A binder for this DUF1636 domain-containing protein from bacteria faced a chemically mixed site, in which nonpolar helical side chains lay among charged residues, next to a loop and short stretches of strand. The problem was to cover the greasy parts without leaving the polar groups short of partners. All structures and binding effects described here were computed, and would have to be confirmed by experiment.

Target sequence: MYTIGLRYCGGCNPQIDRTRVVKDFREGIAKLETAVDITTDRSRAVDLLLLINGCEHACLEEDYSERDGPIISVEGLMVDRRPVEEDRISETLVEKIVRMISSSAH

Starting nanobody: QVQLQESGGGLVQPGGSLRLSCAASGSIDIIVRMGWYRQTPGNQRELVATIDIIGKLKYADSLKGRFTISRENAENTVYLQMNSLKPEDTAIYYCKYLVLIRGGGLVDYWGQGTQVTVSS

Numbering runs sequentially along each chain rather than by an antibody scheme. Substitutions always refer to the binder, and the starting nanobody served as the first running best.

## Mutant 1: R33T+I54L+L98K

The binder's R33, in CDR1, formed a salt bridge with target E33 and hydrogen-bonded to the backbone of K31 and L32. I54 in CDR2 only grazed target T34, I101 and A105, as L98 in CDR3 did K31 and L32.

The mutant came out ahead in the prediction and became the running best. T33 kept the bond to target L32, L54 packed against target Y2, A35 and I101, and K98 lay along target L32 and E33. Binder D52 and K56 also engaged the target's T34–A35 loop. This broader fit probably outweighed the lost salt bridge.

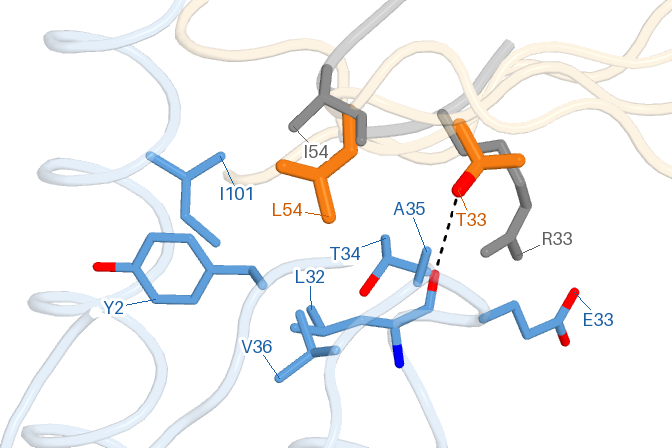
R33T and I54L near target Y2, L32–V36 and I101, with old side chains gray, new ones orange and target residues blue. Only one of the repeated predictions is pictured each time, with dashes for its possible hydrogen bonds; only those that persist from model to model count as bonds in the text.

## Mutant 2: D52N+G103T+G104N

Binder D52 rested on target T34 and hydrogen-bonded to the A35 backbone. The CDR3 glycines brushed target E95, with G103 also near R88 and E91.

The modelled interaction got weaker. N52 lost the hydrogen bond, neither glycine replacement found a partner, and binder L54 left target Y2. A carboxylate may accept that backbone bond better than an amide does.

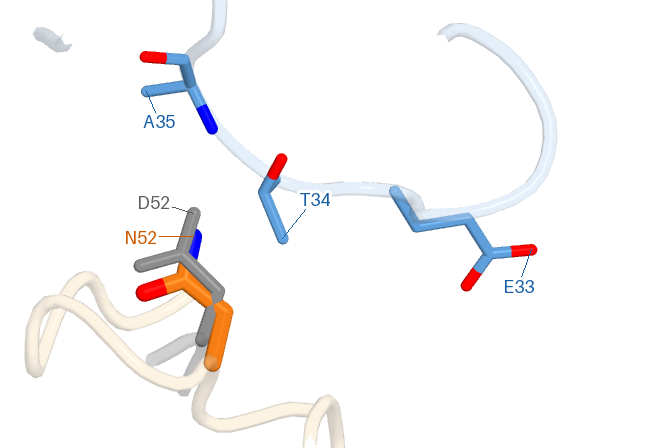
D52N beside target E33, T34 and A35.

## Mutant 3: T33S+L100V

The binder's T33 bonded to the backbone of target L32, while L100 in CDR3 covered target E95, V98 and R99.

The prediction was essentially unchanged, so the running best stayed. S33 lost its contact and V100 reached only target V98, but binder V32 now packed there too, perhaps compensating.

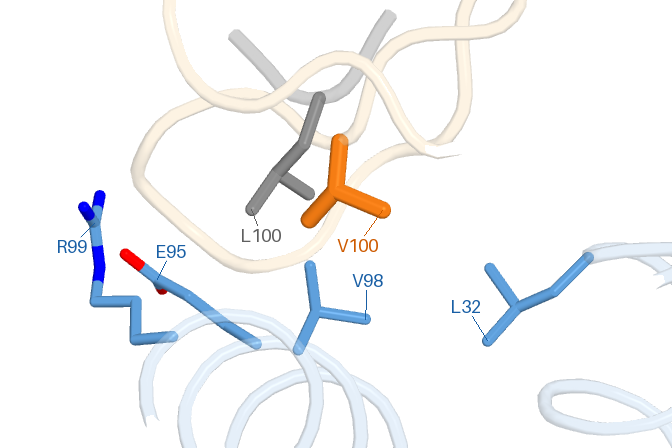
L100V near target L32, E95, V98 and R99.

## Mutant 4: I101L+G104R

In CDR3, binder I101 skimmed target R99, and G104 skimmed target E95.

This mutant finished about level and was set aside. Neither new side chain held a contact. Elsewhere, binder K96 paired with target E33, K98 bonded to the target K31 backbone, and V32 met target V98, without a net benefit.

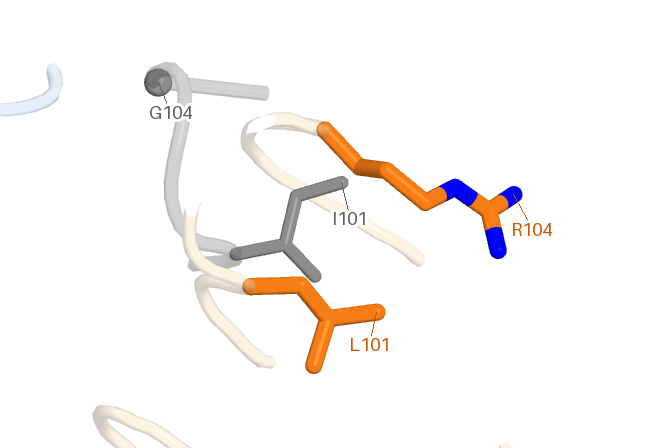
G104R and I101L, with the old binder laid onto the new pose and no target residue close enough to draw.

## Mutant 5: D52E+L100V

Binder D52 held target T34 and the A35 backbone, and L100 spanned target E95, V98 and R99.

The modelled interaction held steady, and the running best remained. Unlike asparagine, E52 preserved the backbone bond, suggesting that the carboxylate mattered more than its reach. V100 gave up target R99 and binder V32 gained target V98, while binder I30 and T33 lost contacts with target S102 and L32, respectively.

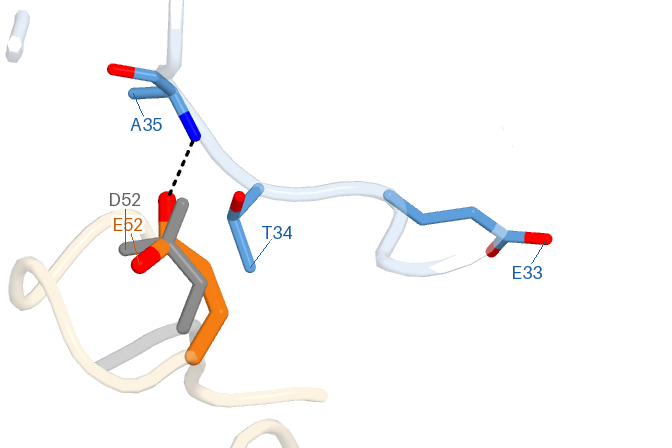
D52E beside target E33, T34 and A35.

## Mutant 6: L57K+G104R

Binder L57, in CDR2, had no lasting contact, and G104 lay at the fringe of target E95.

The prediction hardly moved, and neither substitution was kept. Both new side chains stayed clear of the target, although the K96 and K98 bonds of mutant 4 reappeared. Positive charge at these peripheral positions apparently offered little.

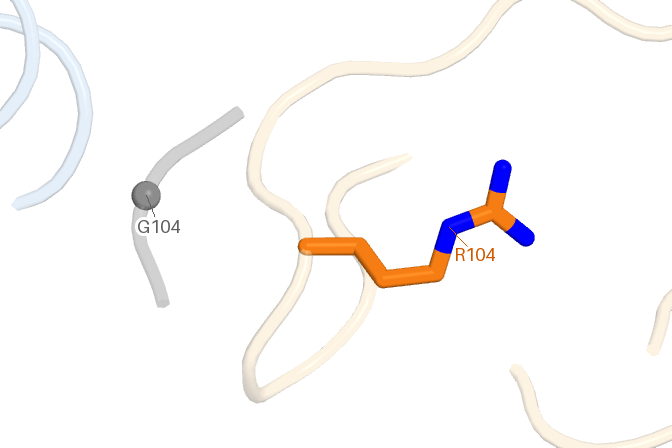
G104R, with the old binder laid onto the new pose and no target residue within drawing range.

## Mutant 7: D29Y+K56R

The binder's D29, in CDR1, formed a salt bridge with target R99, and K56 leaned on target A35.

The result was a predicted tie, leaving the running best in place. Y29 packed against and hydrogen-bonded to target E95 and R99, plausibly an even trade for the ion pair. R56 lay on A35 as lysine had.

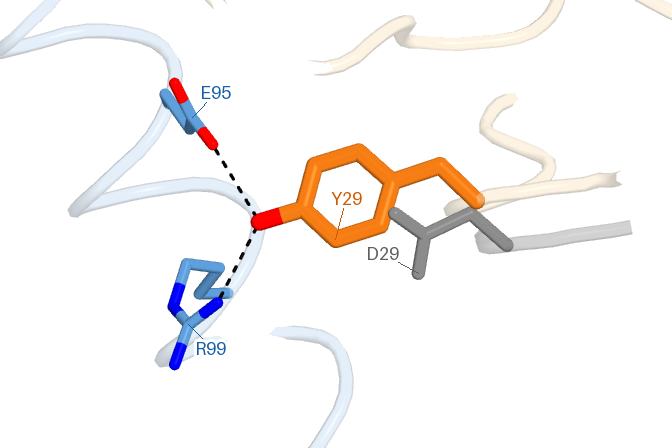
D29Y with target E95 and R99.

## Mutant 8: K56A+K96R

Binder K56 packed on target A35, whereas K96 in CDR3 had no stable partner.

The modelled interaction got stronger, making this the running best. A56 scarcely reached A35, but R96 and binder K98 both formed salt bridges with target E33. Arginine's long reach and broad guanidinium group may have secured that glutamate, though the effect of shortening residue 56 was not separated out.

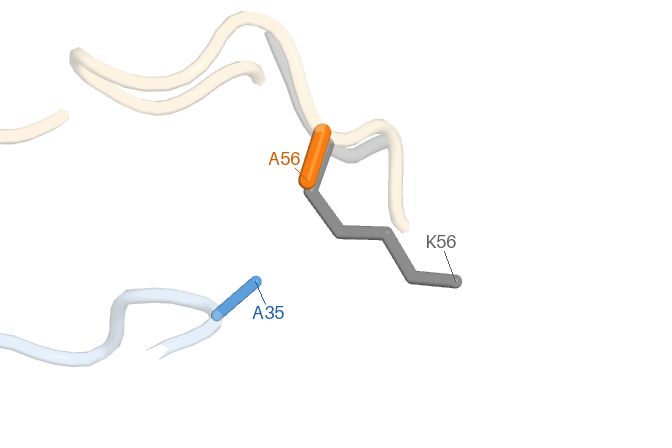
K56A beside target A35.

## Mutant 9: A56L+G103Y+G104I

Binder A56 and G103 made only glancing contacts, with target A35 and with E91 and E95, respectively. G104 by now hydrogen-bonded through its backbone to target E95.

The mutant came out behind in the prediction. L56 packed on A35, but Y103 and I104 held no contacts. Bulky residues probably disfavored a loop shape that glycine allowed, costing the backbone bond.

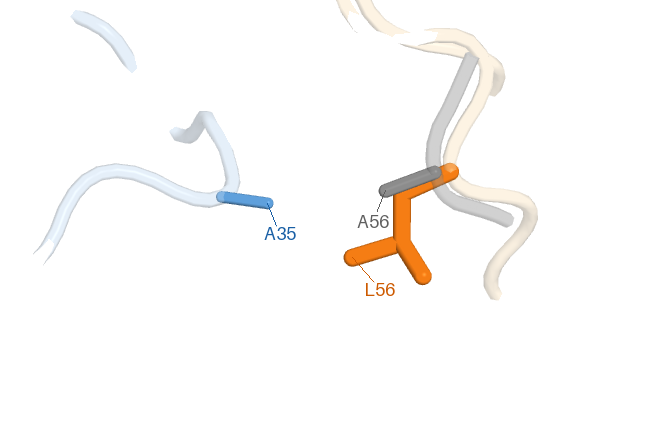
A56L beside target A35.

## Mutant 10: A56Y+L100H

Binder A56 sat at the edge of target A35, and L100 lay across target E95 and V98.

The modelled interaction was about as strong as before, and the running best stood. Y56 covered A35, H100 kept leucine's partners, and binder R102 packed on target R99. Both substituted positions seemed to tolerate a ring.

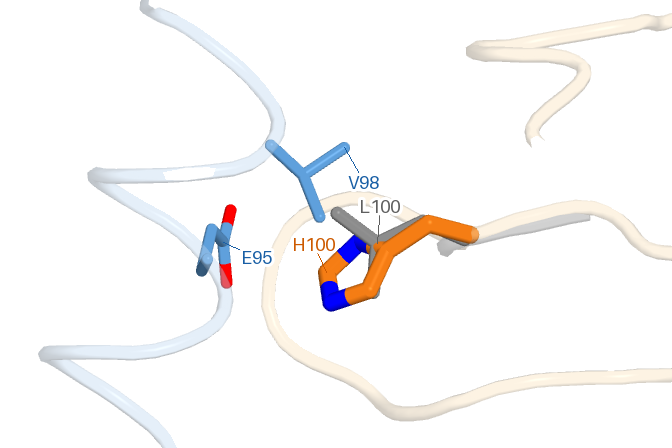
L100H against target E95 and V98.

## Mutant 11: A56G+L100Y+L106H

Besides the contacts of A56 with target A35 and L100 with target E95 and V98, these substitutions involved L106, a CDR3 residue packed against target K31 and L32.

This mutant fell far behind in the prediction. Y100 kept its packing and added a hydrogen bond to E95, but G56 and H106 were disengaged. Losing leucine's nonpolar cover of target L32 was the likeliest cause.

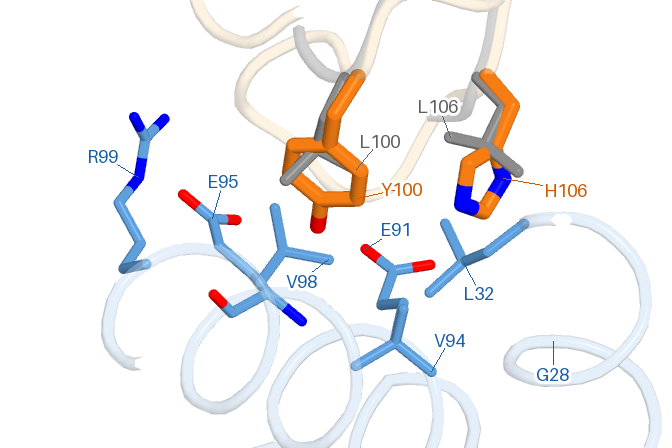
L100Y and L106H near target L32, V94, E95, V98 and R99.

## Mutant 12: I30L+L54A+R96K

The binder's I30, in CDR1, packed on target V98, R99 and S102. L54 lay among target Y2, A35 and I101, and R96 paired with target E33.

The modelled interaction got much weaker. K96 kept the salt bridge, but L30 lost S102, and A54 merely brushed target I101 and A105. The damage probably came from lost packing, since alanine could not fill leucine's space.

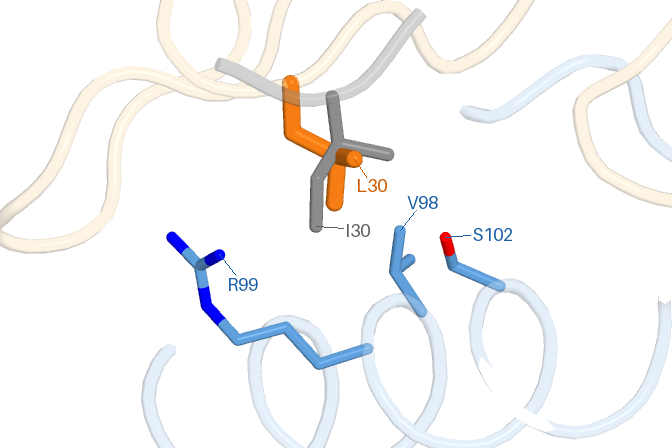
I30L against target V98, R99 and S102.

## Mutant 13: T33N+I53G+R96T

Binder T33 bonded to the backbone of target L32 and E33, I53 in CDR2 covered target I101 and S102, and R96 bridged to target E33.

The prediction put this mutant far behind. N33 kept the backbone bonds, but G53 and T96 touched nothing steadily, and binder K98 and L54 lost target E33 and Y2, respectively. New contacts from binder V32 and G105 apparently could not offset losing both nonpolar packing and charge pairing.

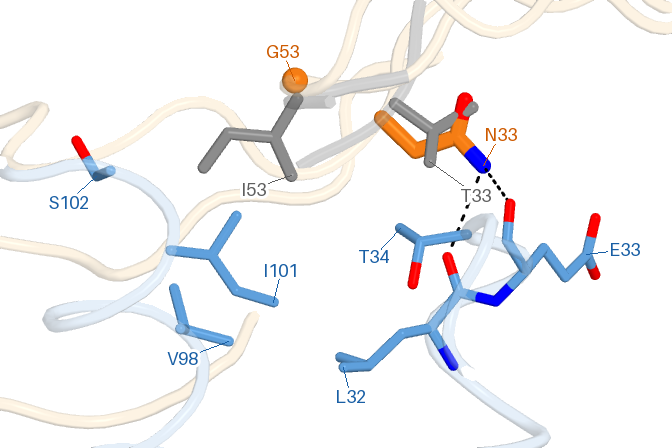
T33N and I53G near target L32–T34, V98, I101 and S102.

## Mutant 14: K98R+R102E

Binder K98 packed on target L32 and E33 and formed a salt bridge with the latter. R102, in CDR3, sat near the like charge of target R99.

The mutant drew level in the prediction and was not retained. R98 kept the bridge and bonded to the target K31 backbone but lost the packing, while E102 only grazed target E95 and R99. Relief of repulsion may have balanced the lost packing.

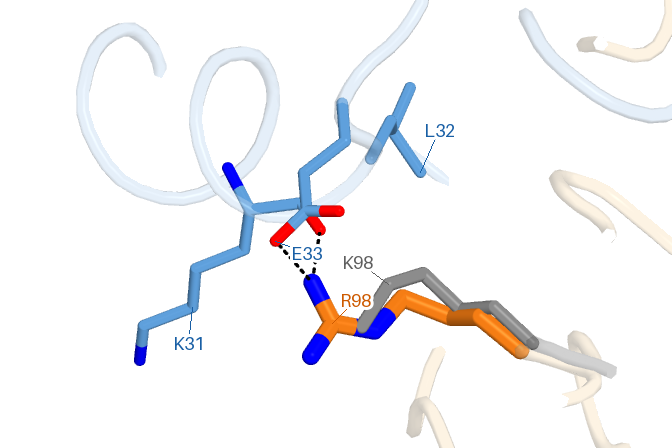
K98R beside target K31, L32 and E33.

## Mutant 15: I53V+L54Q+L106R

All three original residues supplied nonpolar packing: I53 on target I101 and S102, L54 on target Y2, A35 and I101, and L106 on target K31 and L32.

The modelled interaction became far weaker. No reliable binding arrangement emerged, so new contacts could not be assigned. Polar side chains on nonpolar patches, including an arginine near target K31, were a plausible cause.

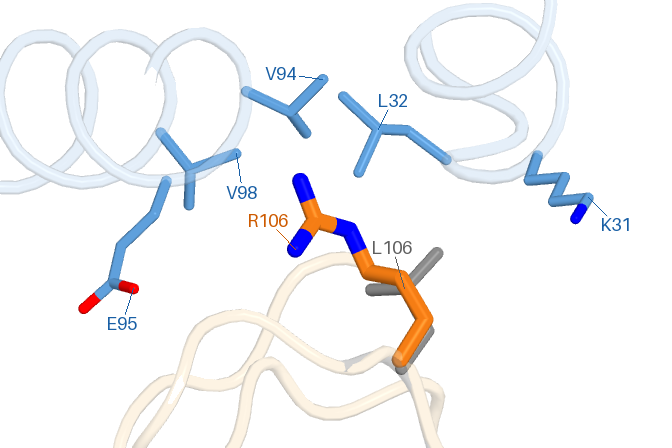
L106R near target K31, L32, V94, E95 and V98, with the mutant laid onto the earlier design's pose.

## Mutant 16: L57A+R96K+D108N

Of these binder residues, only R96 held a steady contact, its salt bridge with target E33.

The mutant came out behind in the prediction. None of the new residues engaged the target, and binder K98 lost its packing on target L32 and E33. Lysine at 96, which had kept the bridge in mutant 12, seemed a less dependable partner than arginine.

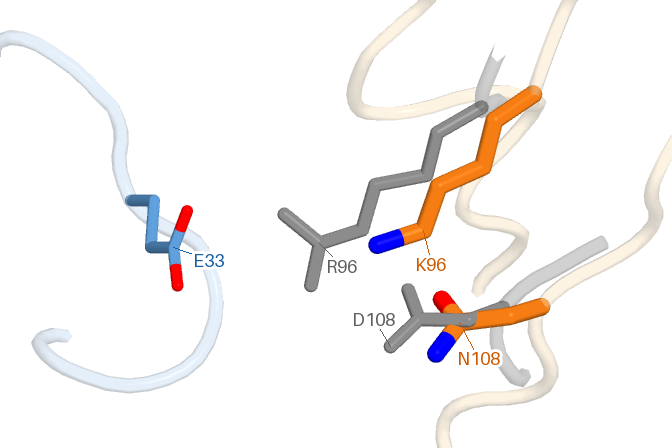
R96K and D108N with target E33.

## Mutant 17: M34K+K98H+R102E

Binder M34, in CDR1, had no persistent contact. K98 packed on target L32 and E33 and paired with the glutamate, while R102 lay near target R99.

The modelled interaction got stronger, and this became the running best. H98 gave up the salt bridge but combined packing on L32 and E33 with a hydrogen bond to the target K31 backbone. K34 made no contact, and E102 barely reached the target. Because R102E had brought no gain alongside K98R, histidine's fit was a plausible explanation, though unproven.

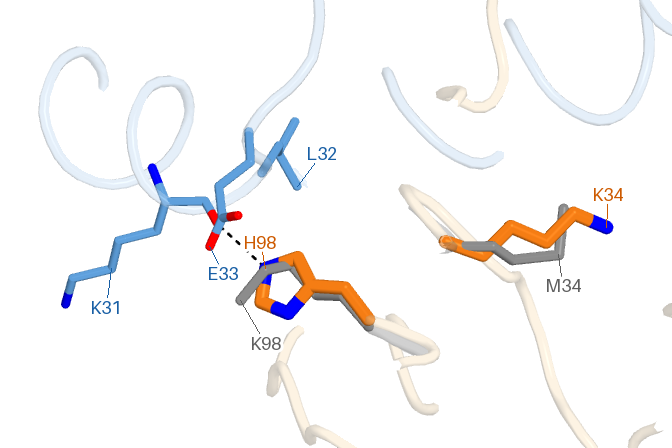
K98H and M34K near target K31, L32 and E33.

## What the target favored

Mutant 17 was the overall best, far ahead of the start in the prediction and with a confidently modelled interface. It carried R33T+M34K+I54L+K56A+K96R+L98H+R102E.

Final nanobody: QVQLQESGGGLVQPGGSLRLSCAASGSIDIIVTKGWYRQTPGNQRELVATIDILGALKYADSLKGRFTISRENAENTVYLQMNSLKPEDTAIYYCRYHVLIEGGGLVDYWGQGTQVTVSS

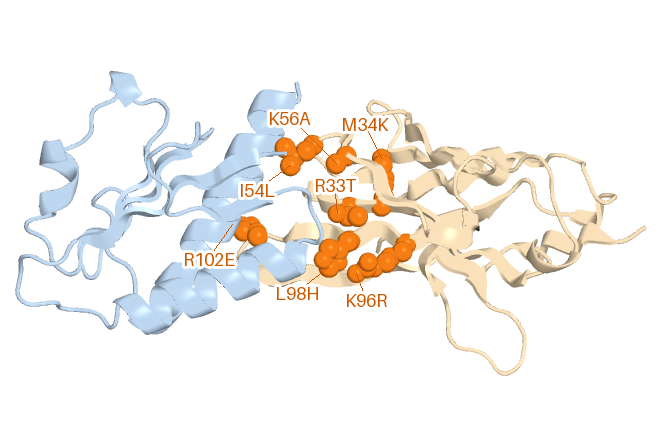
The final complex, with the target pale blue, the binder pale orange and side chains that differ from the start as orange spheres.

The predictions favored a core of aliphatic binder residues: I30 on target V98, R99 and S102, I53 and L54 around target I101, and L106 on target K31 and L32. Around it they favored polar partners for the target's backbone (T33, a carboxylate at 52 and H98), arginine at 96 for target E33, and glycines at 103 and 104, whose backbones bonded to target E95. Binder positions 29, 56 and 100 were more permissive.

The predictions disfavored mutants that shrank the core residues or made them polar, replaced both glycines, or gave up R96. Since substitutions always came in groups, each of these preferences remained an inference.